Minibinder variants against ubiquitin-conjugating enzyme E2 S

Target, ubiquitin-conjugating enzyme E2 S: MNSMSNVENLSPQIIRRVSKELQDLTKTPPEGIHVCINEEDITDVQAIIDGPAGTPYSNGYFKVKLLLSKNFPSVPPKAFFLTKIFHPNVDTKNGEICVNTLKKDWNPDLGIKHILLTIKCLLIVPNPESALNEEAGKLLLEHYDDYSRRATMMTEIHAQASKCSKLGYKSSESRQSNIENQHSGNTSQGHAGSTSSSSVSGSDSRQSRIIQHQKESCRCY

Starting binder: MSYNALVKFEDGEEQTVVISEETLELAREQFPDVPREVADDDDLSSSKFRDEGDGFSLRGVRRR

Computed backbone of the complex, before any changes:
């Protein structure tokens, strides 16, 4: 149990680097990424990643953990989804995330921010060619609607904001509640029912434009 | 259409979650023991079900 703690295995210089990176992430968080500070062990690196809009993970909140080894930063951290997820690049048993950035493309100068953005991008653009979850990879390639249904079910069951609160994340439900409960100015879009009455036209929807923009921003990850 | 689903998780915790009709349909396809009937009141029906791969068991479903 205490062998999972990074504090005992990391040099003071690395601990200072991690602390600075987490501080910067707290001050200037990337969209949809919220670091979780463990004041008793600053090297216990966890974050909540919002499920990207236009994906089966939309409206989900996914806790991730980075496990730094004693040889960090020469050796990349291991990354895990702590929230259950149906995703080609995530091990179904322990949640380990397989991505080239944390393997053959690792660079010791990469930071925690870059790693978390890489994980977010994996939710936007899964890689079916190196699947840890072969069923998810096969469905993504051959039966996308079935992949999407399975990933959506897992998101609704495991990744609700209430589950995220029990994982120690400050409730983003409060922030979303402010949007949904009484947005006096913004709810005056003039058609309160248009969101529910708008037919889902697939590729022409606002969701299609959002996902395409997200995919383009993910080229570097 | 959405439903309140009583879910049992691997750690033994039970929780009511909101699921879509599409998710309920998929759960019924994958897990034959998932409740087939939807209660229209607060009396959640329960069934015996098992789910070792996805980390949850659906104990009952109620229309919202």
């Amino acid at each position: 149990m205490n062998s999972m703690s990074n504090v005992e295995n990391l040099s003071p210089q690395i601990i200072r680097r991690v602390s600075k990176e987490l501080q910067d992430l707290t001050k200037t968080p990337p969209e949809g990424i919220h670091v979780c500070i463990n004041e008793e062990d600053i090297t216990d690196v966890q974050a909540i990643i919002d499920g990207p809009a236009g994906t089966p993970y939309s409206n989900g909140y996914f806790k991730v953990k980075l496990l730094l080894s004693k040889n960090f930063p020469s050796v990349p951290p291991k990354a895990f989804f702590l929230t259950k997820i149906f995703h080609p690049n995530v091990d179904t048993k322990n949640g380990e995330i397989c991505v080239n950035t944390l393997k053959k493309d690792w660079n010791p100068d990469l930071g925690i921010k870059h790693i978390l953005l890489t994980i977010k991008c994996l939710l936007i653009v899964p890689n079916p060619e190196s699947a840890l979850n072969e069923e998810a990879g096969k469905l993504l390639l051959e039966h996308y609607d079935d992949y999407s249904r399975r990933a959506t079910m897992m998101t609704e069951i495991h990744a609700q904001a209430s589950k995220c609160s029990k994982l120690g994340y400050k409730s983003s439900e409060s922030r979303q509640s402010n949007i949904e409960n009484q947005h006096s100015g913004n709810t005056s879009q003039g058609h309160a029912g248009s969101t529910s009455s708008s037919s889902v036209s697939g590729s022409d929807s606002r969701q299609s434009r959002i996902i395409q923009h997200q995919k383009e921003s993910c080229r570097c990850y | 259409m959405s439903y309140n689903a009583l879910v049992k998780f691997e750690d033994g915790e039970e929780q009511t979650v909101v699921i879509s009709e599409e998710t309920l349909e998929l759960a019924r396809e994958q897990f034959p023991d998932v409740p087939r009937e939807v209660a229209d009141d607060d009396d959640l029906s329960s069934s015996k079900f098992r789910d070792e791969g996805d980390g949850f068991s659906l104990r009952g479903v109620r229309r919202r």

All structures and binding outcomes here are predictions from a modeled interface, not measurements.

(1) V7→S + F56→V is computed to be strongly unfavorable relative to the starting binder, which remains the current lead. V7 in strand 1 rests against target I157, and F56 in strand 4 covers target M153, I157 and H158. The variant cannot be placed reliably on the target, plausibly because both mutations remove nonpolar surface from the same patch.

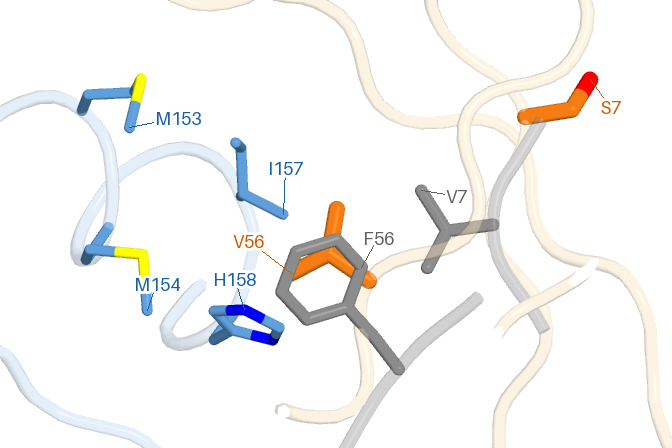
V7→S + F56→V near target M153, I157 and H158, with old side chains in gray, new ones in orange and target residues in blue. Throughout, dashed lines are the polar contacts of just the one model drawn; some don't hold up in repeat predictions, and the text doesn't count them.

(2) With E10→D + E25→W, predicted affinity decreases. Loop residue 10 only grazes target K84, before and after. In helix 1, W25 loses a faint contact with target R149, and the salt bridge from binder E29 to that arginine disappears, which may account for the decline.

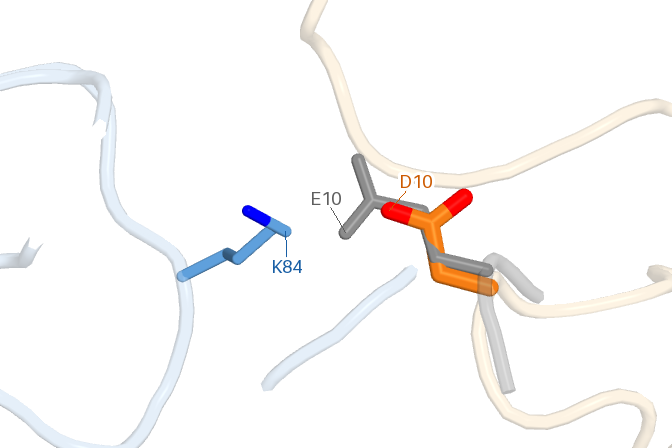
E10→D beside target K84.

(3) S20→Y + G55→W is computed to be unfavorable. In strand 2, Y20 keeps the backbone hydrogen bond to target E156 but lacks the one made by the serine side chain. Loop residue W55 reaches target T92 and M154, while neighboring binder D54 loses its hold on target R150, M154 and H158. The added nonpolar contact apparently fails to offset these losses.

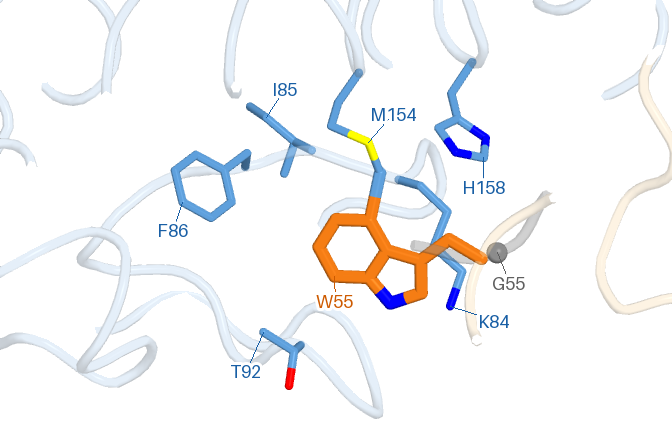
G55→W among target K84, T92, M154 and H158.

(4) L26→Y increases predicted affinity, and this variant becomes the current lead. From helix 1, tyrosine lies against target R149, R150 and M153, as leucine does, and binder F31 now meets that methionine too. A broad ring may cover the methionine and the long arginine side chains more fully.

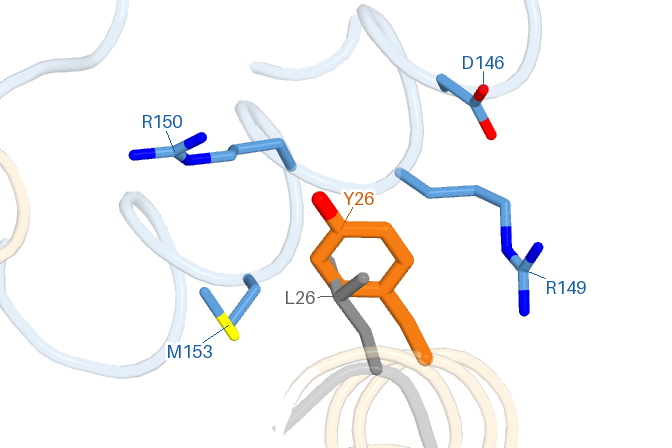
L26→Y with target D146, R149, R150 and M153.

(5) For V7→L + F9→L, both in strand 1, predicted affinity decreases sharply. L7 still meets target I157. However, where F9 spans target I157, H158 and K163, L9 merely brushes the histidine, with which binder F56 also loses contact. This points toward the missing ring, although the extra bulk at position 7 may contribute.

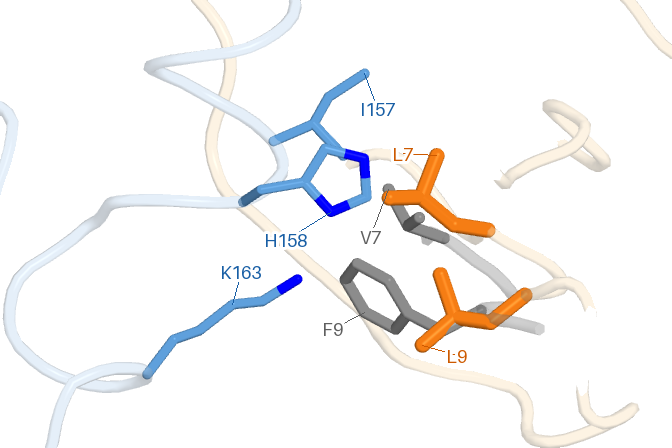
V7→L + F9→L facing target I157, H158 and K163.

(6) F56→Y is computed to be unfavorable. The ring stays against target I157 and H158, but both it and binder F31 lose contact with target M153. The added hydroxyl probably fits poorly in this largely nonpolar setting.

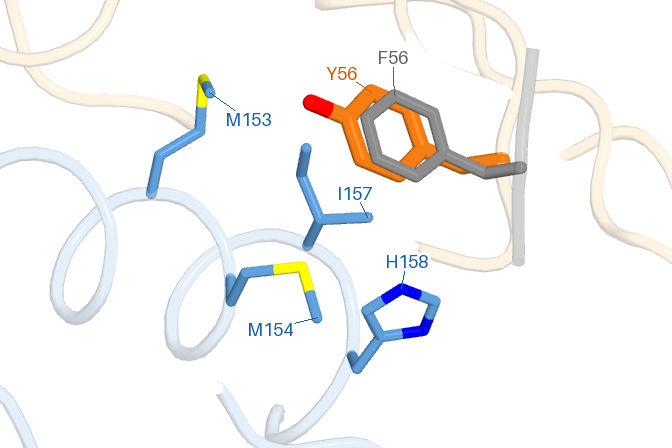
F56→Y near target M153, M154, I157 and H158.

(7) F9→Y + D51→L leaves predicted affinity essentially unchanged and is not retained. Y9 preserves the ring contacts and adds hydrogen bonds to target Q160 and the backbone of target I157, while L51 in strand 3 reaches target M153. Losses may cancel these gains: binder V18 gives up its backbone hydrogen bond to target Q160, and binder F31 leaves the methionine.

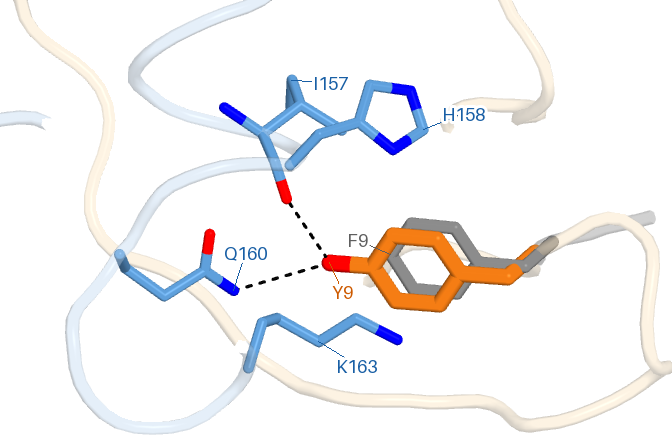
F9→Y with target I157, H158, Q160 and K163.

(8) A27→L + R36→I is computed to be favorable, and both mutations join Y26 in the current lead. Unlike alanine, L27 extends from helix 1 to target M153, while binder F31 loses that contact. Loop residue 36 has no lasting target contact in either form. Better nonpolar coverage of the methionine is a reasonable explanation, but neither mutation is tested alone.

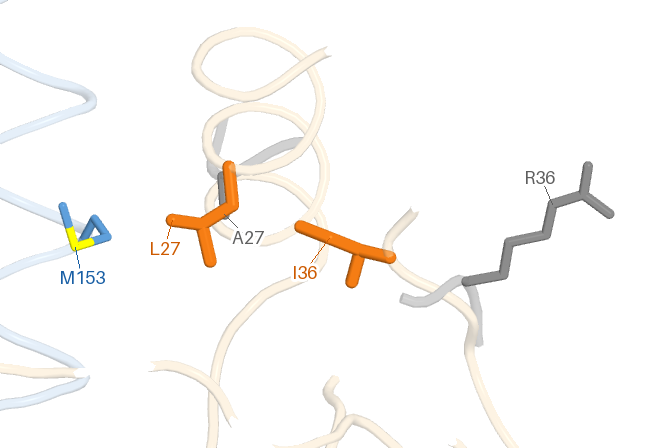
A27→L + R36→I, shown with target M153.

(9) With K8→Q + Y26→F, predicted affinity holds about level, and the current lead stands. Neither residue at position 8 in strand 1 engages the target. F26 retains the contacts with target R149, R150 and M153, suggesting that the ring matters more than the hydroxyl.

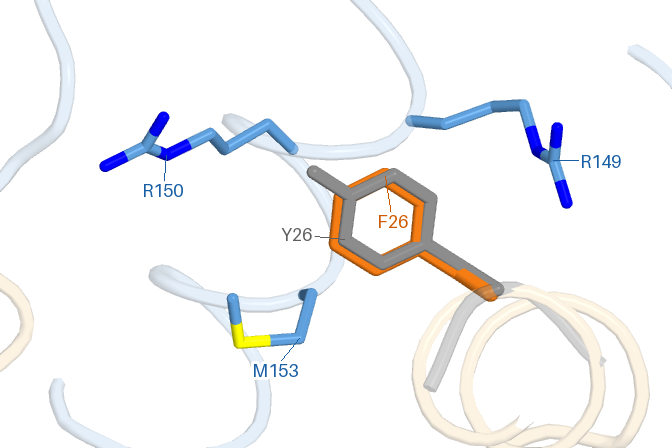
Y26→F near target R149, R150 and M153, with the previous binder superimposed on the new pose.

(10) F9→W + D54→R produces a large decrease in predicted affinity. The binder shifts, and W9 keeps target I157 and H158 but loses K163. In its loop, D54 forms a salt bridge with target R150, touches target M154 and makes a backbone hydrogen bond to target H158; R54 does none of these. Charge reversal beside an arginine and the larger ring could both be responsible.

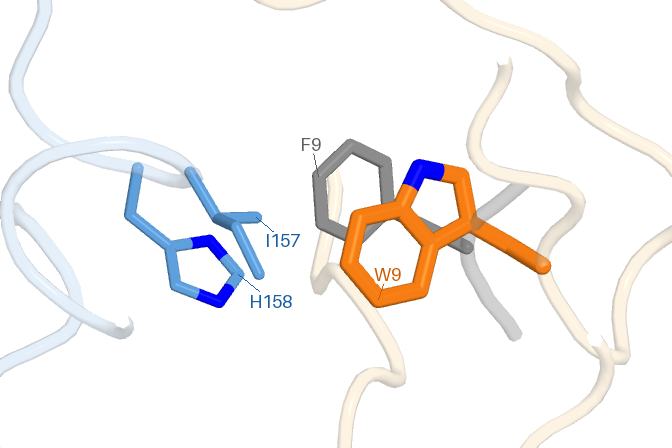
F9→W beside target I157 and H158, with the previous binder overlaid on the new pose.

(11) E10→Q + Y26→R is computed to be unfavorable. The binder adopts a different pose. E10, which pairs with target K84 in the current lead, gives way to a neutral residue that only skims target R149. R26 forms a salt bridge with target E156, which seemingly cannot replace the lost ring contacts and charge pair.

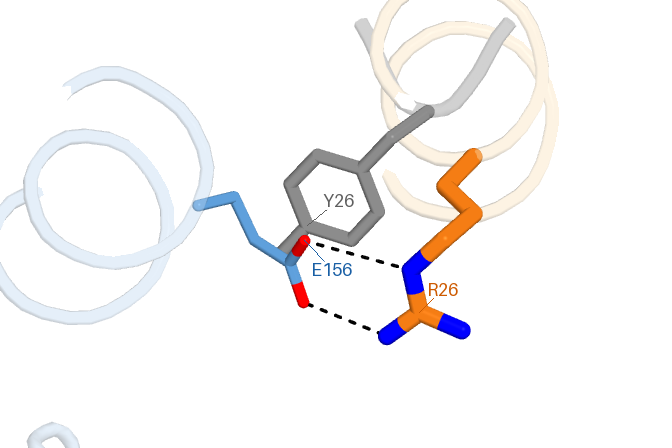
Y26→R and target E156, with the previous binder aligned to the new pose.

(12) Under V7→L + Y26→W, predicted affinity decreases steeply. The original residues contact target I157 and the patch of target R149, R150 and M153, respectively, but the variant has no dependable binding geometry. Both side chains grow, so crowding is possible, and leucine at position 7 is shared with variant 5.

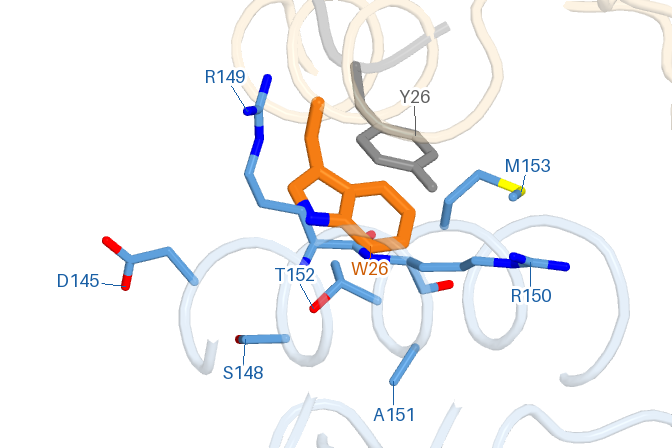
Y26→W near target R149, R150 and M153, with the variant placed on the earlier design's pose.

(13) I19→K is computed to be highly unfavorable. I19 in strand 2 makes only glancing contact with target E156 and I157, yet the variant yields no trustworthy complex. Those contacts do not explain so large an effect; the isoleucine may support the binder's own core, where a charge would be costly.

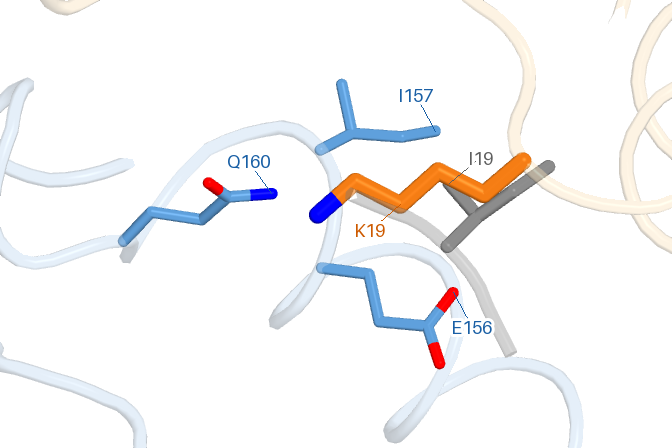
I19→K near target E156, I157 and Q160.

(14) R28→Q + P35→T greatly decreases predicted affinity. Neither R28 in helix 1 nor loop residue P35 consistently touches the target, and the variant's placement is uncertain. The contacts offer no explanation, though an effect on the binder's fold is conceivable.

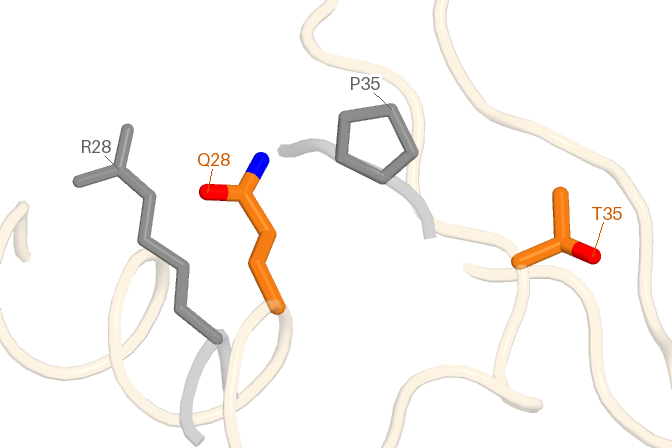
R28→Q + P35→T, with no target residue near enough to draw.

(15) F9→Y + T16→I is computed to be roughly neutral and is not carried forward. Y9 again keeps the ring contacts and bonds to the backbone of target I157, while position 16 in strand 2 stays out of the interface. Together with variant 7, this suggests that tyrosine is tolerated without clear benefit.

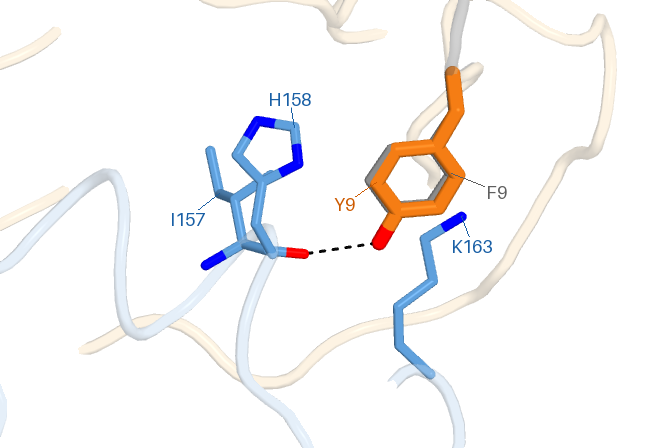
F9→Y near target I157, H158 and K163, with the previous binder superimposed on the new pose.

(16) E25→N makes little difference to predicted affinity, so the current lead stays. Both side chains only brush target R149 from helix 1, and the negative charge here appears dispensable.

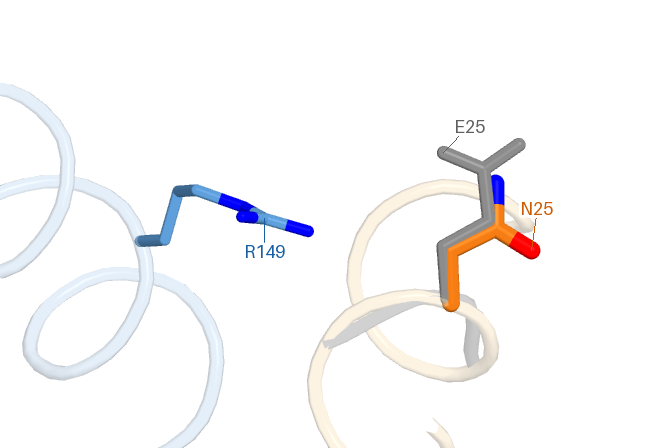
E25→N beside target R149.

(17) With E10→D + D51→A, predicted affinity increases, and both mutations enter the current lead. The shorter D10 releases target K84, and binder D54 switches its salt bridge from target R150 to that lysine. Position 51 has no persistent target contact before or after. The new pairing or the removal of an acid may help, but E10→D also occurs in variant 2, and neither mutation can be credited alone.

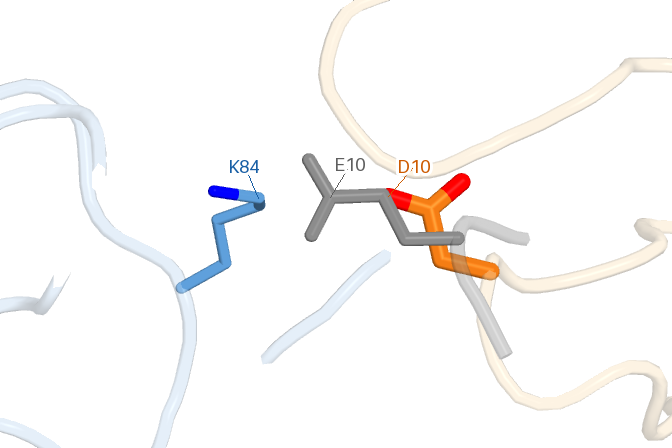
E10→D, shown with target K84.

Variant 17 is the best design overall. It carries E10→D + L26→Y + A27→L + R36→I + D51→A, its modeled interface is confident, and its predicted affinity is far above that of the starting binder.

Final binder: MSYNALVKFDDGEEQTVVISEETLEYLREQFPDVPIEVADDDDLSSSKFRAEGDGFSLRGVRRR

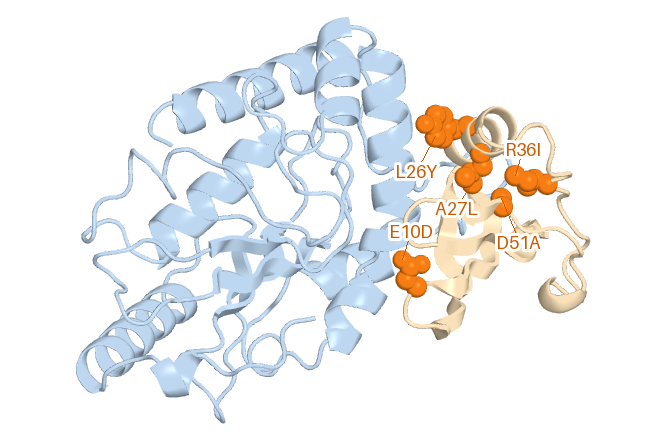
The final complex, with the target in pale blue, the binder in pale orange and side chains that differ from the start as orange spheres.

The predictions favor a binder that covers the target's helical surface around M153, I157 and H158 with well-fitted nonpolar side chains. On the binder, this means phenylalanine at 56, phenylalanine or tyrosine at 9 and 26, and probably leucine at 27, with V7 and I19 preserved. Around this center they favor polar partners: binder S20 and T23 hydrogen bonding to target E156, the backbone of binder V18 bonding to target Q160, and acids at binder 13, 29 and 54 pairing with target K166, R149 and either K84 or R150, respectively.

Single mutations argue against a hydroxyl on binder ring 56 and a lysine at 19. Paired mutations, with less certain attribution, argue against serine or leucine at 7, leucine or tryptophan at 9, arginine or tryptophan at 26, valine at 56, a positive charge at 54, and bulky rings at 20, 25 or 55. The predictions also favor leaving binder R28 and P35 in place, even though neither holds the target directly.